# Shaping a nanobody against an Enterococcus glycosyltransferase

Target sequence, from an Enterococcus glycosyltransferase: MNILKSNTVTILLSTYNGEKYLVEQIESLIAQKDVEVNILVRDDGSTDATKKILSKYEKFGLIKWYTGKKLGPA

Starting nanobody, numbered sequentially along the chain: QVQLVESGGGSVQAGGSLRLSCVASGDTDSVKSFGWFRQAPGKEREGVAALTRSGRRTYYADSVKGRFTVSLDNAKNTVYLQMNSLKPEDTALYYCAASDDTILGLLEGSDDDYWGQGTQVTVSA

Modelled complex:
Amino acid sequence: MNILKSNTVTILLSTYNGEKYLVEQIESLIAQKDVEVNILVRDDGSTDATKKILSKYEKFGLIKWYTGKKLGPA
Amino acid sequence: QVQLVESGGGSVQAGGSLRLSCVASGDTDSVKSFGWFRQAPGKEREGVAALTRSGRRTYYADSVKGRFTVSLDNAKNTVYLQMNSLKPEDTALYYCAASDDTILGLLEGSDDDYWGQGTQVTVSA
Repeated sequence: MNILKSNTVTILLSTYNGEKYLVEQIESLIAQKDVEVNILVRDDGSTDATKKILSKYEKFGLIKWYTGKKLGPA
Repeated sequence: QVQLVESGGGSVQAGGSLRLSCVASGDTDSVKSFGWFRQAPGKEREGVAALTRSGRRTYYADSVKGRFTVSLDNAKNTVYLQMNSLKPEDTALYYCAASDDTILGLLEGSDDDYWGQGTQVTVSA
């Protein structure tokens, strides 16, 4: 019996200028014990280190991410 | 503090298998992720495989995907690296690493993580 009843969950996360909290959020999702987690992050036009952080996680295949369209600078 | 002791290294012919073990001791409840790294003579240390404490997320370097499997026995605080279909280019000193912070920092090979002394793997043609 090598089949586990394991649910794979895709977590949709939005972030904007989240450099202070984004790592903690992603790490807590990766650490989940009861489910396998796939993480998709929408960045809403961040101007801080958020995109750099997202790129590091993407490099190792830990998340996927994209920038949301039409986030207006003001 | 966390101490890591690797074992299971040795010499094997190409195509063979080895299983490395890494026993963690000390403040191991704080550890969130474990990894295996390797360093061949004259080369920089490179990440080979890693996993979260839960075992639900794993990482493998492209050069070892499909051949190596990382696993964790939480009851024994022991991380394993099963290495199948070994090639001469897998020859290296293999290190166990552990992180009580982020898996990203572990995968980037942070010197702030905990490291073992290494176990030698030699694969002959």

All structures and binding effects here are computed rather than measured, so they may be mistaken.

## 1. Arg56→Thr and Leu104→Gly

The first mutant carries Arg56→Thr in CDR2 and Leu104→Gly in CDR3, and is expected to be a much weaker binder than the starting design, which remains the incumbent. The nanobody's Arg56 lies along the target's Lys33, Asp34 and Val35, hydrogen bonding to the Lys33 backbone. Its Leu104 rests against target Lys56, Tyr57 and Phe60, and makes a backbone hydrogen bond to target Glu27. The mutant cannot be placed reliably, plausibly because shorter side chains give up contact in both loops.

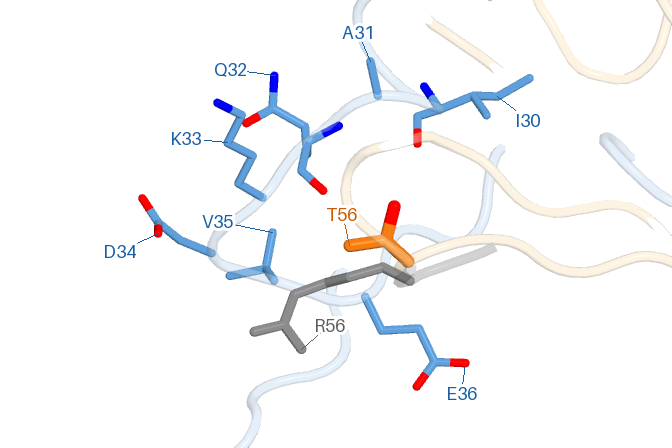
Arg56→Thr overlaid on the incumbent's pose, with the old side chain gray, the new one orange and target residues Ile30 to Glu36 blue. These views use one predicted model apiece and draw its polar contacts as dashes; the text follows the consensus of the predictions, so the two can differ.

## 2. Arg56→Val and Leu104→Glu

With Arg56→Val and Leu104→Glu, a far weaker binder is again expected, and the incumbent stays. No dependable arrangement of the complex emerges, so the reasons are inferred. Valine lacks arginine's reach and its positive charge beside target Asp34, while glutamate would bring a charge against the rings of target Tyr57 and Phe60.

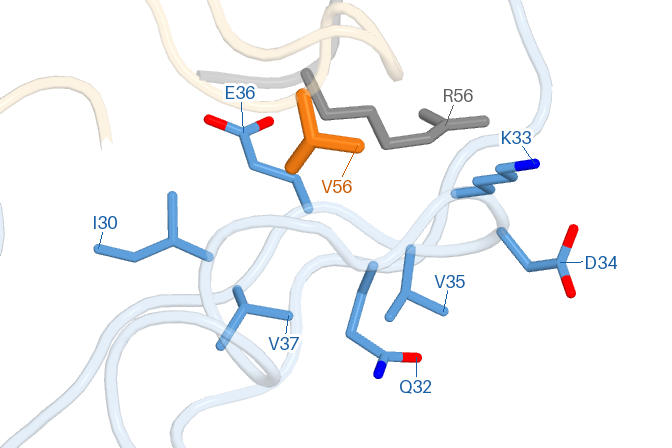
Arg56→Val overlaid on the incumbent's pose, near target Lys33, Asp34 and Val35.

## 3. Thr52→Leu and Arg57→Tyr

Thr52→Leu and Arg57→Tyr, both in CDR2, are expected to give a stronger binder. Leu52 meets target Ile30 as threonine did, but offers a wholly nonpolar side chain. The nanobody's Arg57 lay against target Ile30 and Leu62 and hydrogen bonded to the backbones of Val37 and Leu62. Its replacement keeps the Leu62 packing and bonds to the backbone of target Phe60 instead.

A less polar surface may suit this hydrophobic patch, though neither replacement can be credited alone. Both carry forward in the new incumbent.

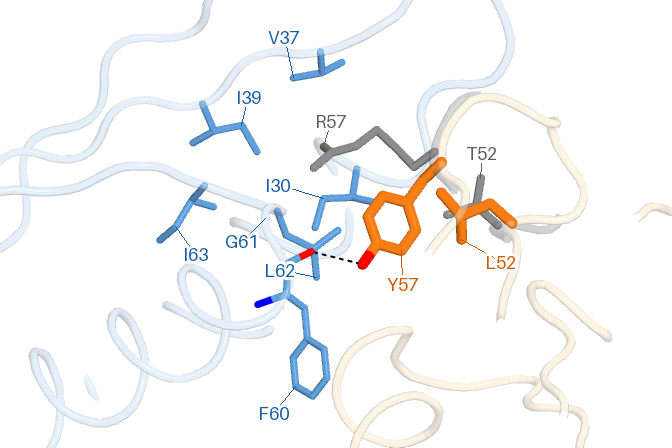
Arg57→Tyr and Thr52→Leu, with target residues including Ile30, Val37, Phe60 and Leu62.

## 4. Thr102→Leu and Leu107→Met

This mutant combines Thr102→Leu and Leu107→Met in CDR3. It is expected to be a much weaker binder than the incumbent and is set aside. Thr102 normally sits against target Glu27, and Leu107 against target Phe60, but the mutant's placement is too uncertain to show new contacts. Leucine may be too bulky beside Glu27, or flexible methionine may fit the ring less snugly.

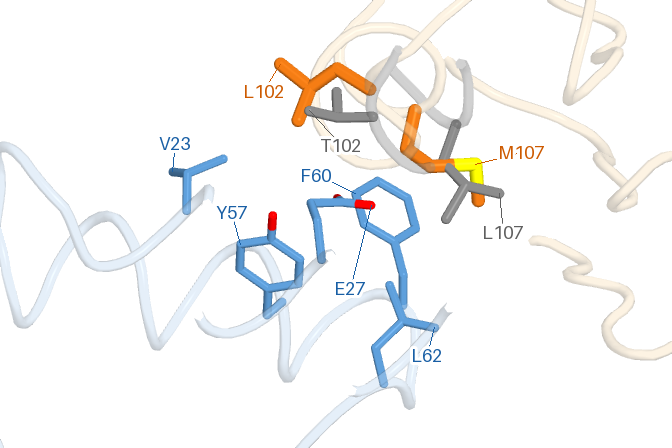
Thr102→Leu and Leu107→Met beside target Val23, Glu27, Tyr57, Phe60 and Leu62.

## 5. Asp101→Gly and Leu104→Pro

From Asp101→Gly with Leu104→Pro, the expectation is a far weaker binder, so neither is kept. The nanobody's Asp101 has no consistent target contact, although glycine there could loosen CDR3. Proline lacks a backbone NH, which could cost position 104 its hydrogen bond to target Glu27, and it has less reach toward the target's aromatic rings. Without a trustworthy model of this complex, both ideas remain inferences.

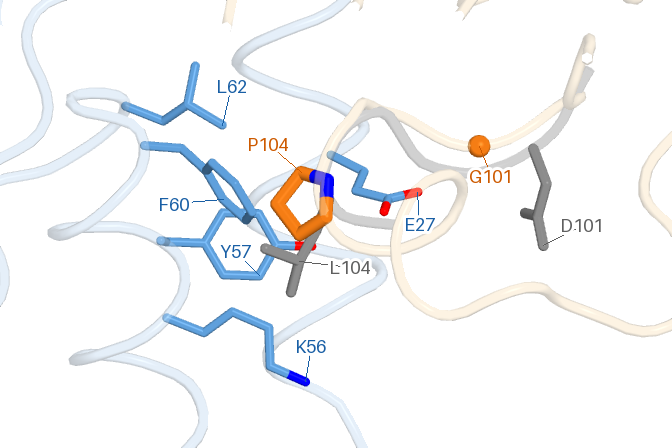
Leu104→Pro and Asp101→Gly, with target Glu27, Lys56, Tyr57, Phe60 and Leu62.

## 6. Leu52→Val and Ser54→Val

Leu52→Val and Ser54→Val in CDR2 make a mutant that is expected to be a stronger binder than the incumbent. Ser54 has no persistent contact in that design, whereas Val54 settles against target Ala31 and Lys33. Valine plausibly suits the alanine methyl group and the hydrocarbon stem of lysine.

Meanwhile Val52 only grazes target Ile30, where leucine packed against it, and the nanobody's Ile103 loses its Ile30 contact. The gain at 54 may outweigh these losses, but the replacements are not tested separately. This mutant becomes the incumbent.

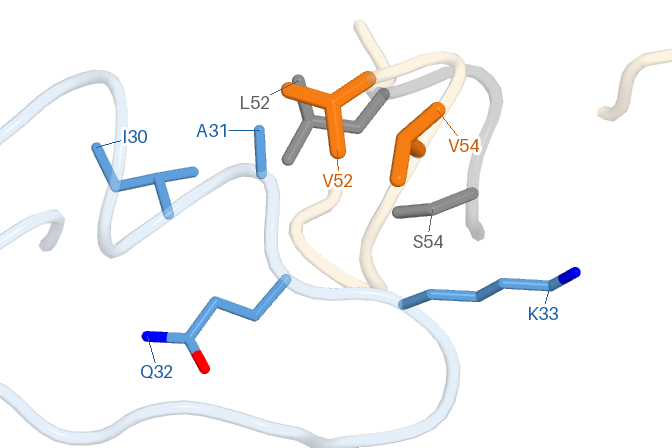
Ser54→Val and Leu52→Val beside target Ile30, Ala31, Gln32 and Lys33.

## 7. Val52→Leu and Thr102→Asn

Pairing Val52→Leu with Thr102→Asn is expected to yield a weaker binder, and the incumbent holds. Leu52 regains its packing against target Ile30. Asn102 keeps threonine's contact with target Glu27 and also reaches Val23. These added contacts do not explain the decline: touching more of the target need not improve a design.

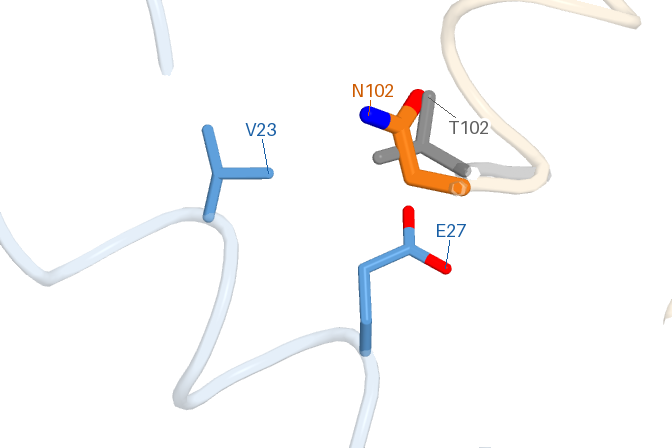
Thr102→Asn next to target Val23 and Glu27.

## 8. Gly55→Asn and Thr102→Asn

The mutant with Gly55→Asn and Thr102→Asn is expected to be a much weaker binder and is dropped. In CDR2, Gly55 just brushes target Ile30, Gln32 and Lys33. Asn55 adds a hydrogen bond to the Ile30 backbone, while Asn102 meets target Glu27 as threonine does.

The losses appear next door: the nanobody's Arg56 leaves target Asp34 and Val35, and its Tyr57 loses the bond to target Phe60. Making room for a side chain at 55 may disturb these neighbours.

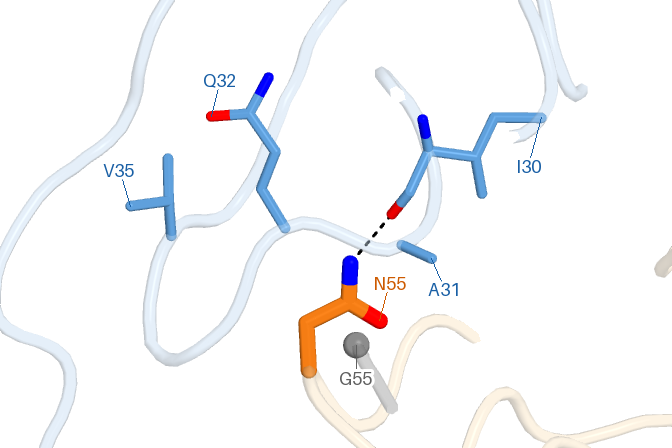
Gly55→Asn among target Ile30, Ala31, Gln32 and Val35.

## 9. Gly55→Ser and Tyr57→Asn

For Gly55→Ser with Tyr57→Asn, a far weaker binder is expected, leaving the incumbent in place. Ser55 hydrogen bonds to the backbone of target Ile30. Asn57 trades tyrosine's contacts with target Phe60 and Leu62 for bonds to the Ile30 and Val35 backbones. The nanobody shifts, bringing its Tyr59 against target Leu62 and taking Arg56 off Asp34 and Val35. The new hydrogen bonds apparently fail to repay what is lost.

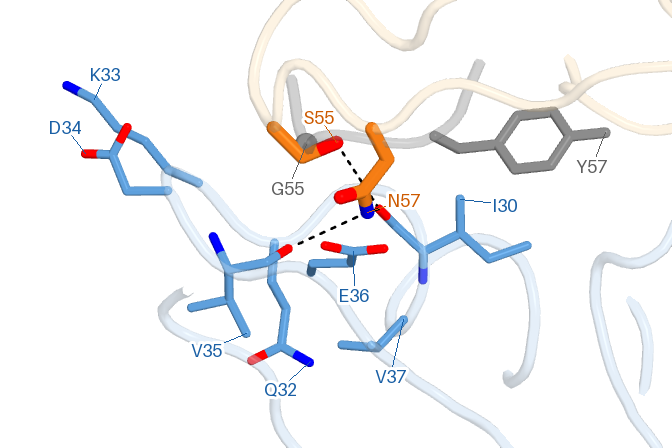
Tyr57→Asn and Gly55→Ser, with target Ile30 and Gln32 to Val37.

## 10. Gly55→Asn and Leu104→Tyr

Gly55→Asn now accompanies Leu104→Tyr, and the result is expected to be a much weaker binder. Neither carries forward. Asn55 bonds to the backbones of target Ile30 and Gln32. Tyr104 retains leucine's contacts with target Glu27, Lys56 and Tyr57 and adds Val23 and Ile53, but gives up Phe60.

The nanobody moves on the target, so that its Ala50 meets Phe60 and its own Tyr57 swaps the Phe60 bond for one to the Val35 backbone, along with packing against Glu36. Arg56 again loses target Asp34 and Val35, a recurrence that suggests position 55 has little room to spare.

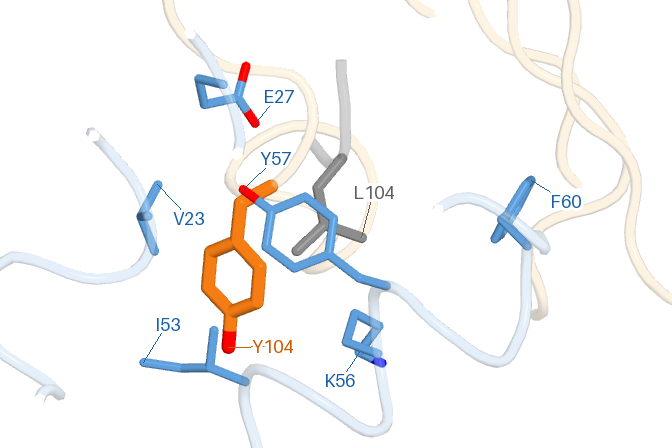
Leu104→Tyr with target Val23, Glu27, Ile53, Lys56, Tyr57 and Phe60.

## 11. Val52→Met and Tyr57→Asp

Val52→Met and Tyr57→Asp are expected to make the nanobody a far weaker binder, and the incumbent is retained. The mutant has no convincing bound position. Aspartate is probably too short to reproduce tyrosine's bond to target Phe60, and too polar to cover Leu62. Methionine might also crowd target Ile30, although leucine fits there.

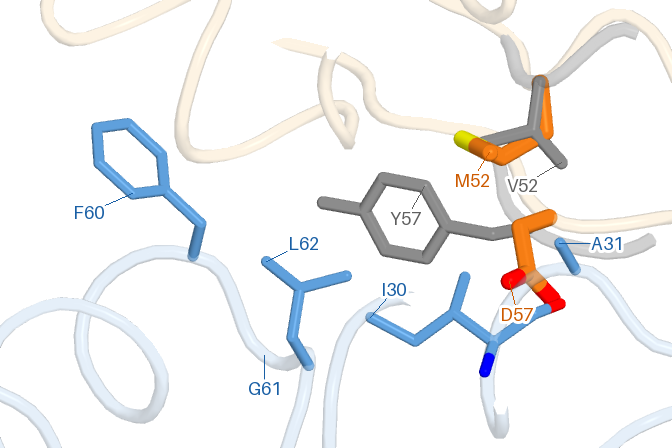
Tyr57→Asp and Val52→Met overlaid on the incumbent's pose, near target Ile30, Phe60 and Leu62.

## 12. Asp100→Thr and Leu104→Tyr

With Asp100→Thr and Leu104→Tyr in CDR3, the mutant is expected to be a much weaker binder and is discarded. Its contacts cannot be assigned with confidence. The nanobody's Asp100 makes no regular contact with the target but could help shape the loop. Both mutants containing Tyr104 fare badly, hinting that the site beside target Tyr57 and Phe60 prefers leucine's compact shape.

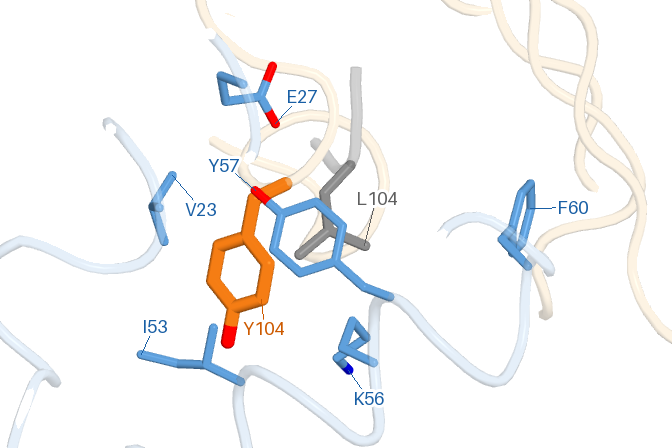
Leu104→Tyr amid target residues including Glu27, Lys56, Tyr57 and Phe60.

## 13. Arg56→Ser and Leu107→Ala

Next come Arg56→Ser and Leu107→Ala, for which the prediction is a far weaker binder. In the incumbent, which stays, Arg56 stretches along target Asp34, Val35 and Glu36, a fitting acidic setting for its charge, and Leu107 leans on target Phe60. The mutant finds no reliable placement, presumably because the short replacements cannot reach these surfaces.

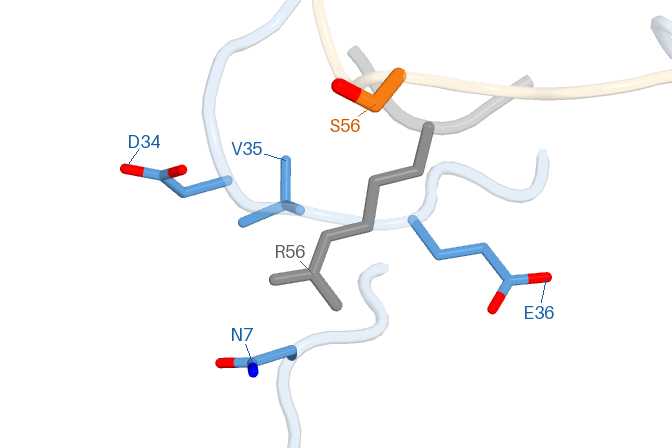
Arg56→Ser overlaid on the incumbent's pose, with target Asn7, Asp34, Val35 and Glu36.

## 14. Tyr57→Glu and Thr102→Leu

Tyr57→Glu together with Thr102→Leu is expected to produce a much weaker binder, so the incumbent continues. How the mutant would sit is unresolved. Glutamate puts a charge where the nanobody had a ring against target Leu62, and leucine adds nonpolar bulk where threonine met target Glu27. Either could be responsible.

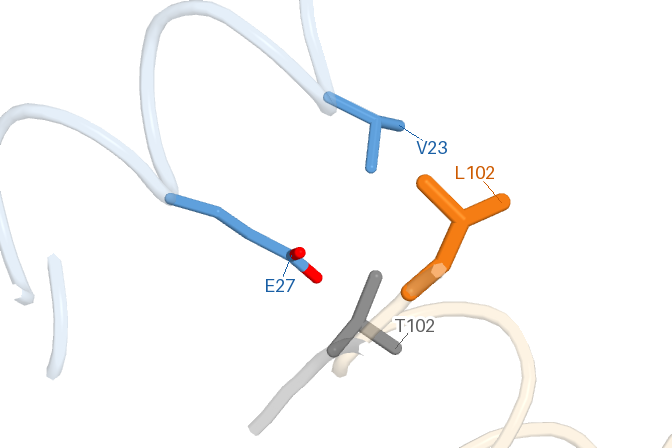
Thr102→Leu beside target Val23 and Glu27.

## 15. Val54→Thr and Glu108→Asp

The replacements Val54→Thr and Glu108→Asp are expected to give a weaker binder and are not adopted. Where valine packed against target Ala31 and Lys33, Thr54 hydrogen bonds to the Ala31 backbone, and its own backbone bonds to that of target Asp34. In CDR3, the shorter Asp108 only skims target Phe60, against which glutamate rested. Packing may be worth more here than polar bonds, which must compete with water.

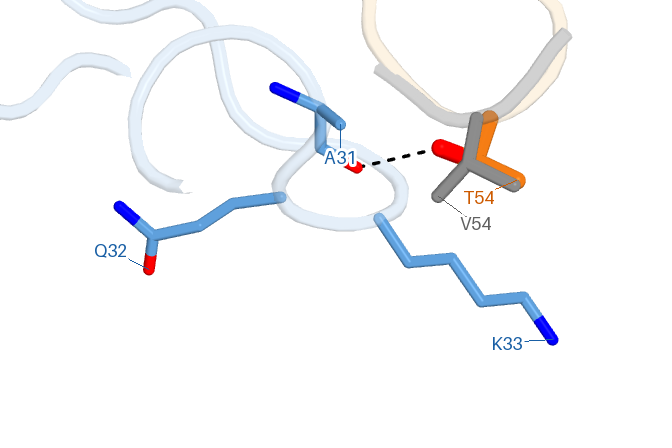
Val54→Thr next to target Ala31, Gln32 and Lys33.

## 16. Gly55→Asn and Glu108→Thr

A mutant bearing Gly55→Asn and Glu108→Thr is expected to be a far weaker binder, and the incumbent stands. The modelled complex is too uncertain to interpret. Asparagine may disturb CDR2 where glycine lies close to target Ile30, Gln32 and Lys33, and threonine may fall short of target Phe60.

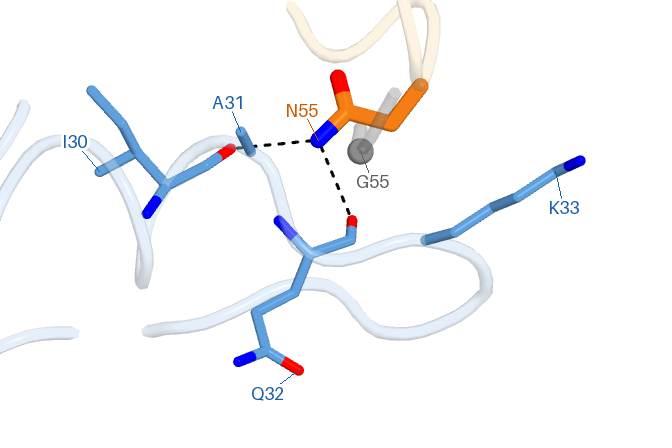
Gly55→Asn beside target Ile30, Ala31, Gln32 and Lys33.

## What this target wants from a binder

The best design is mutant 6, which differs from the start by Thr52→Val, Ser54→Val and Arg57→Tyr. It is expected to be a much stronger binder than the starting nanobody, and its interface is predicted with moderate confidence.

Final sequence: QVQLVESGGGSVQAGGSLRLSCVASGDTDSVKSFGWFRQAPGKEREGVAALVRVGRYTYYADSVKGRFTVSLDNAKNTVYLQMNSLKPEDTALYYCAASDDTILGLLEGSDDDYWGQGTQVTVSA

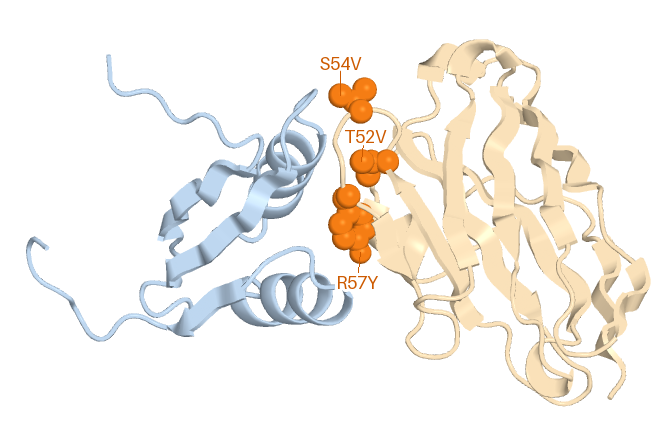
The whole final complex, with the target pale blue, the nanobody pale orange and the side chains that differ from the start as orange spheres.

In CDR2, the predictions favor small hydrophobic side chains at 52 and 54, with valines facing target Ile30, Ala31 and Lys33. They favor glycine at 55, a long, positive arginine at 56 along the target's acidic Asp34 to Glu36, and tyrosine at 57, which can both cover target Leu62 and hydrogen bond to the Phe60 backbone.

In CDR3, they favor a compact threonine at 102 beside target Glu27, which also takes hydrogen bonds from the backbones of Ile103 and Leu104. Leucine at 104 fits against target Lys56, Tyr57 and Phe60, and the nanobody's Tyr59, Leu107 and Glu108 gather around that same Phe60.

The predictions disfavor adding a side chain at 55, shortening 56, 107 or 108, putting asparagine or an acid at 57, enlarging 102, or exchanging Leu104 for glycine, proline, glutamate or tyrosine. Because every replacement comes with a partner, and Tyr59 and Ile103 are never varied, these preferences for single positions are inferences. Overall, the predictions favor preserving close packing around target Phe60, Leu62 and the Lys33 to Val35 loop over gaining hydrogen bonds at its expense.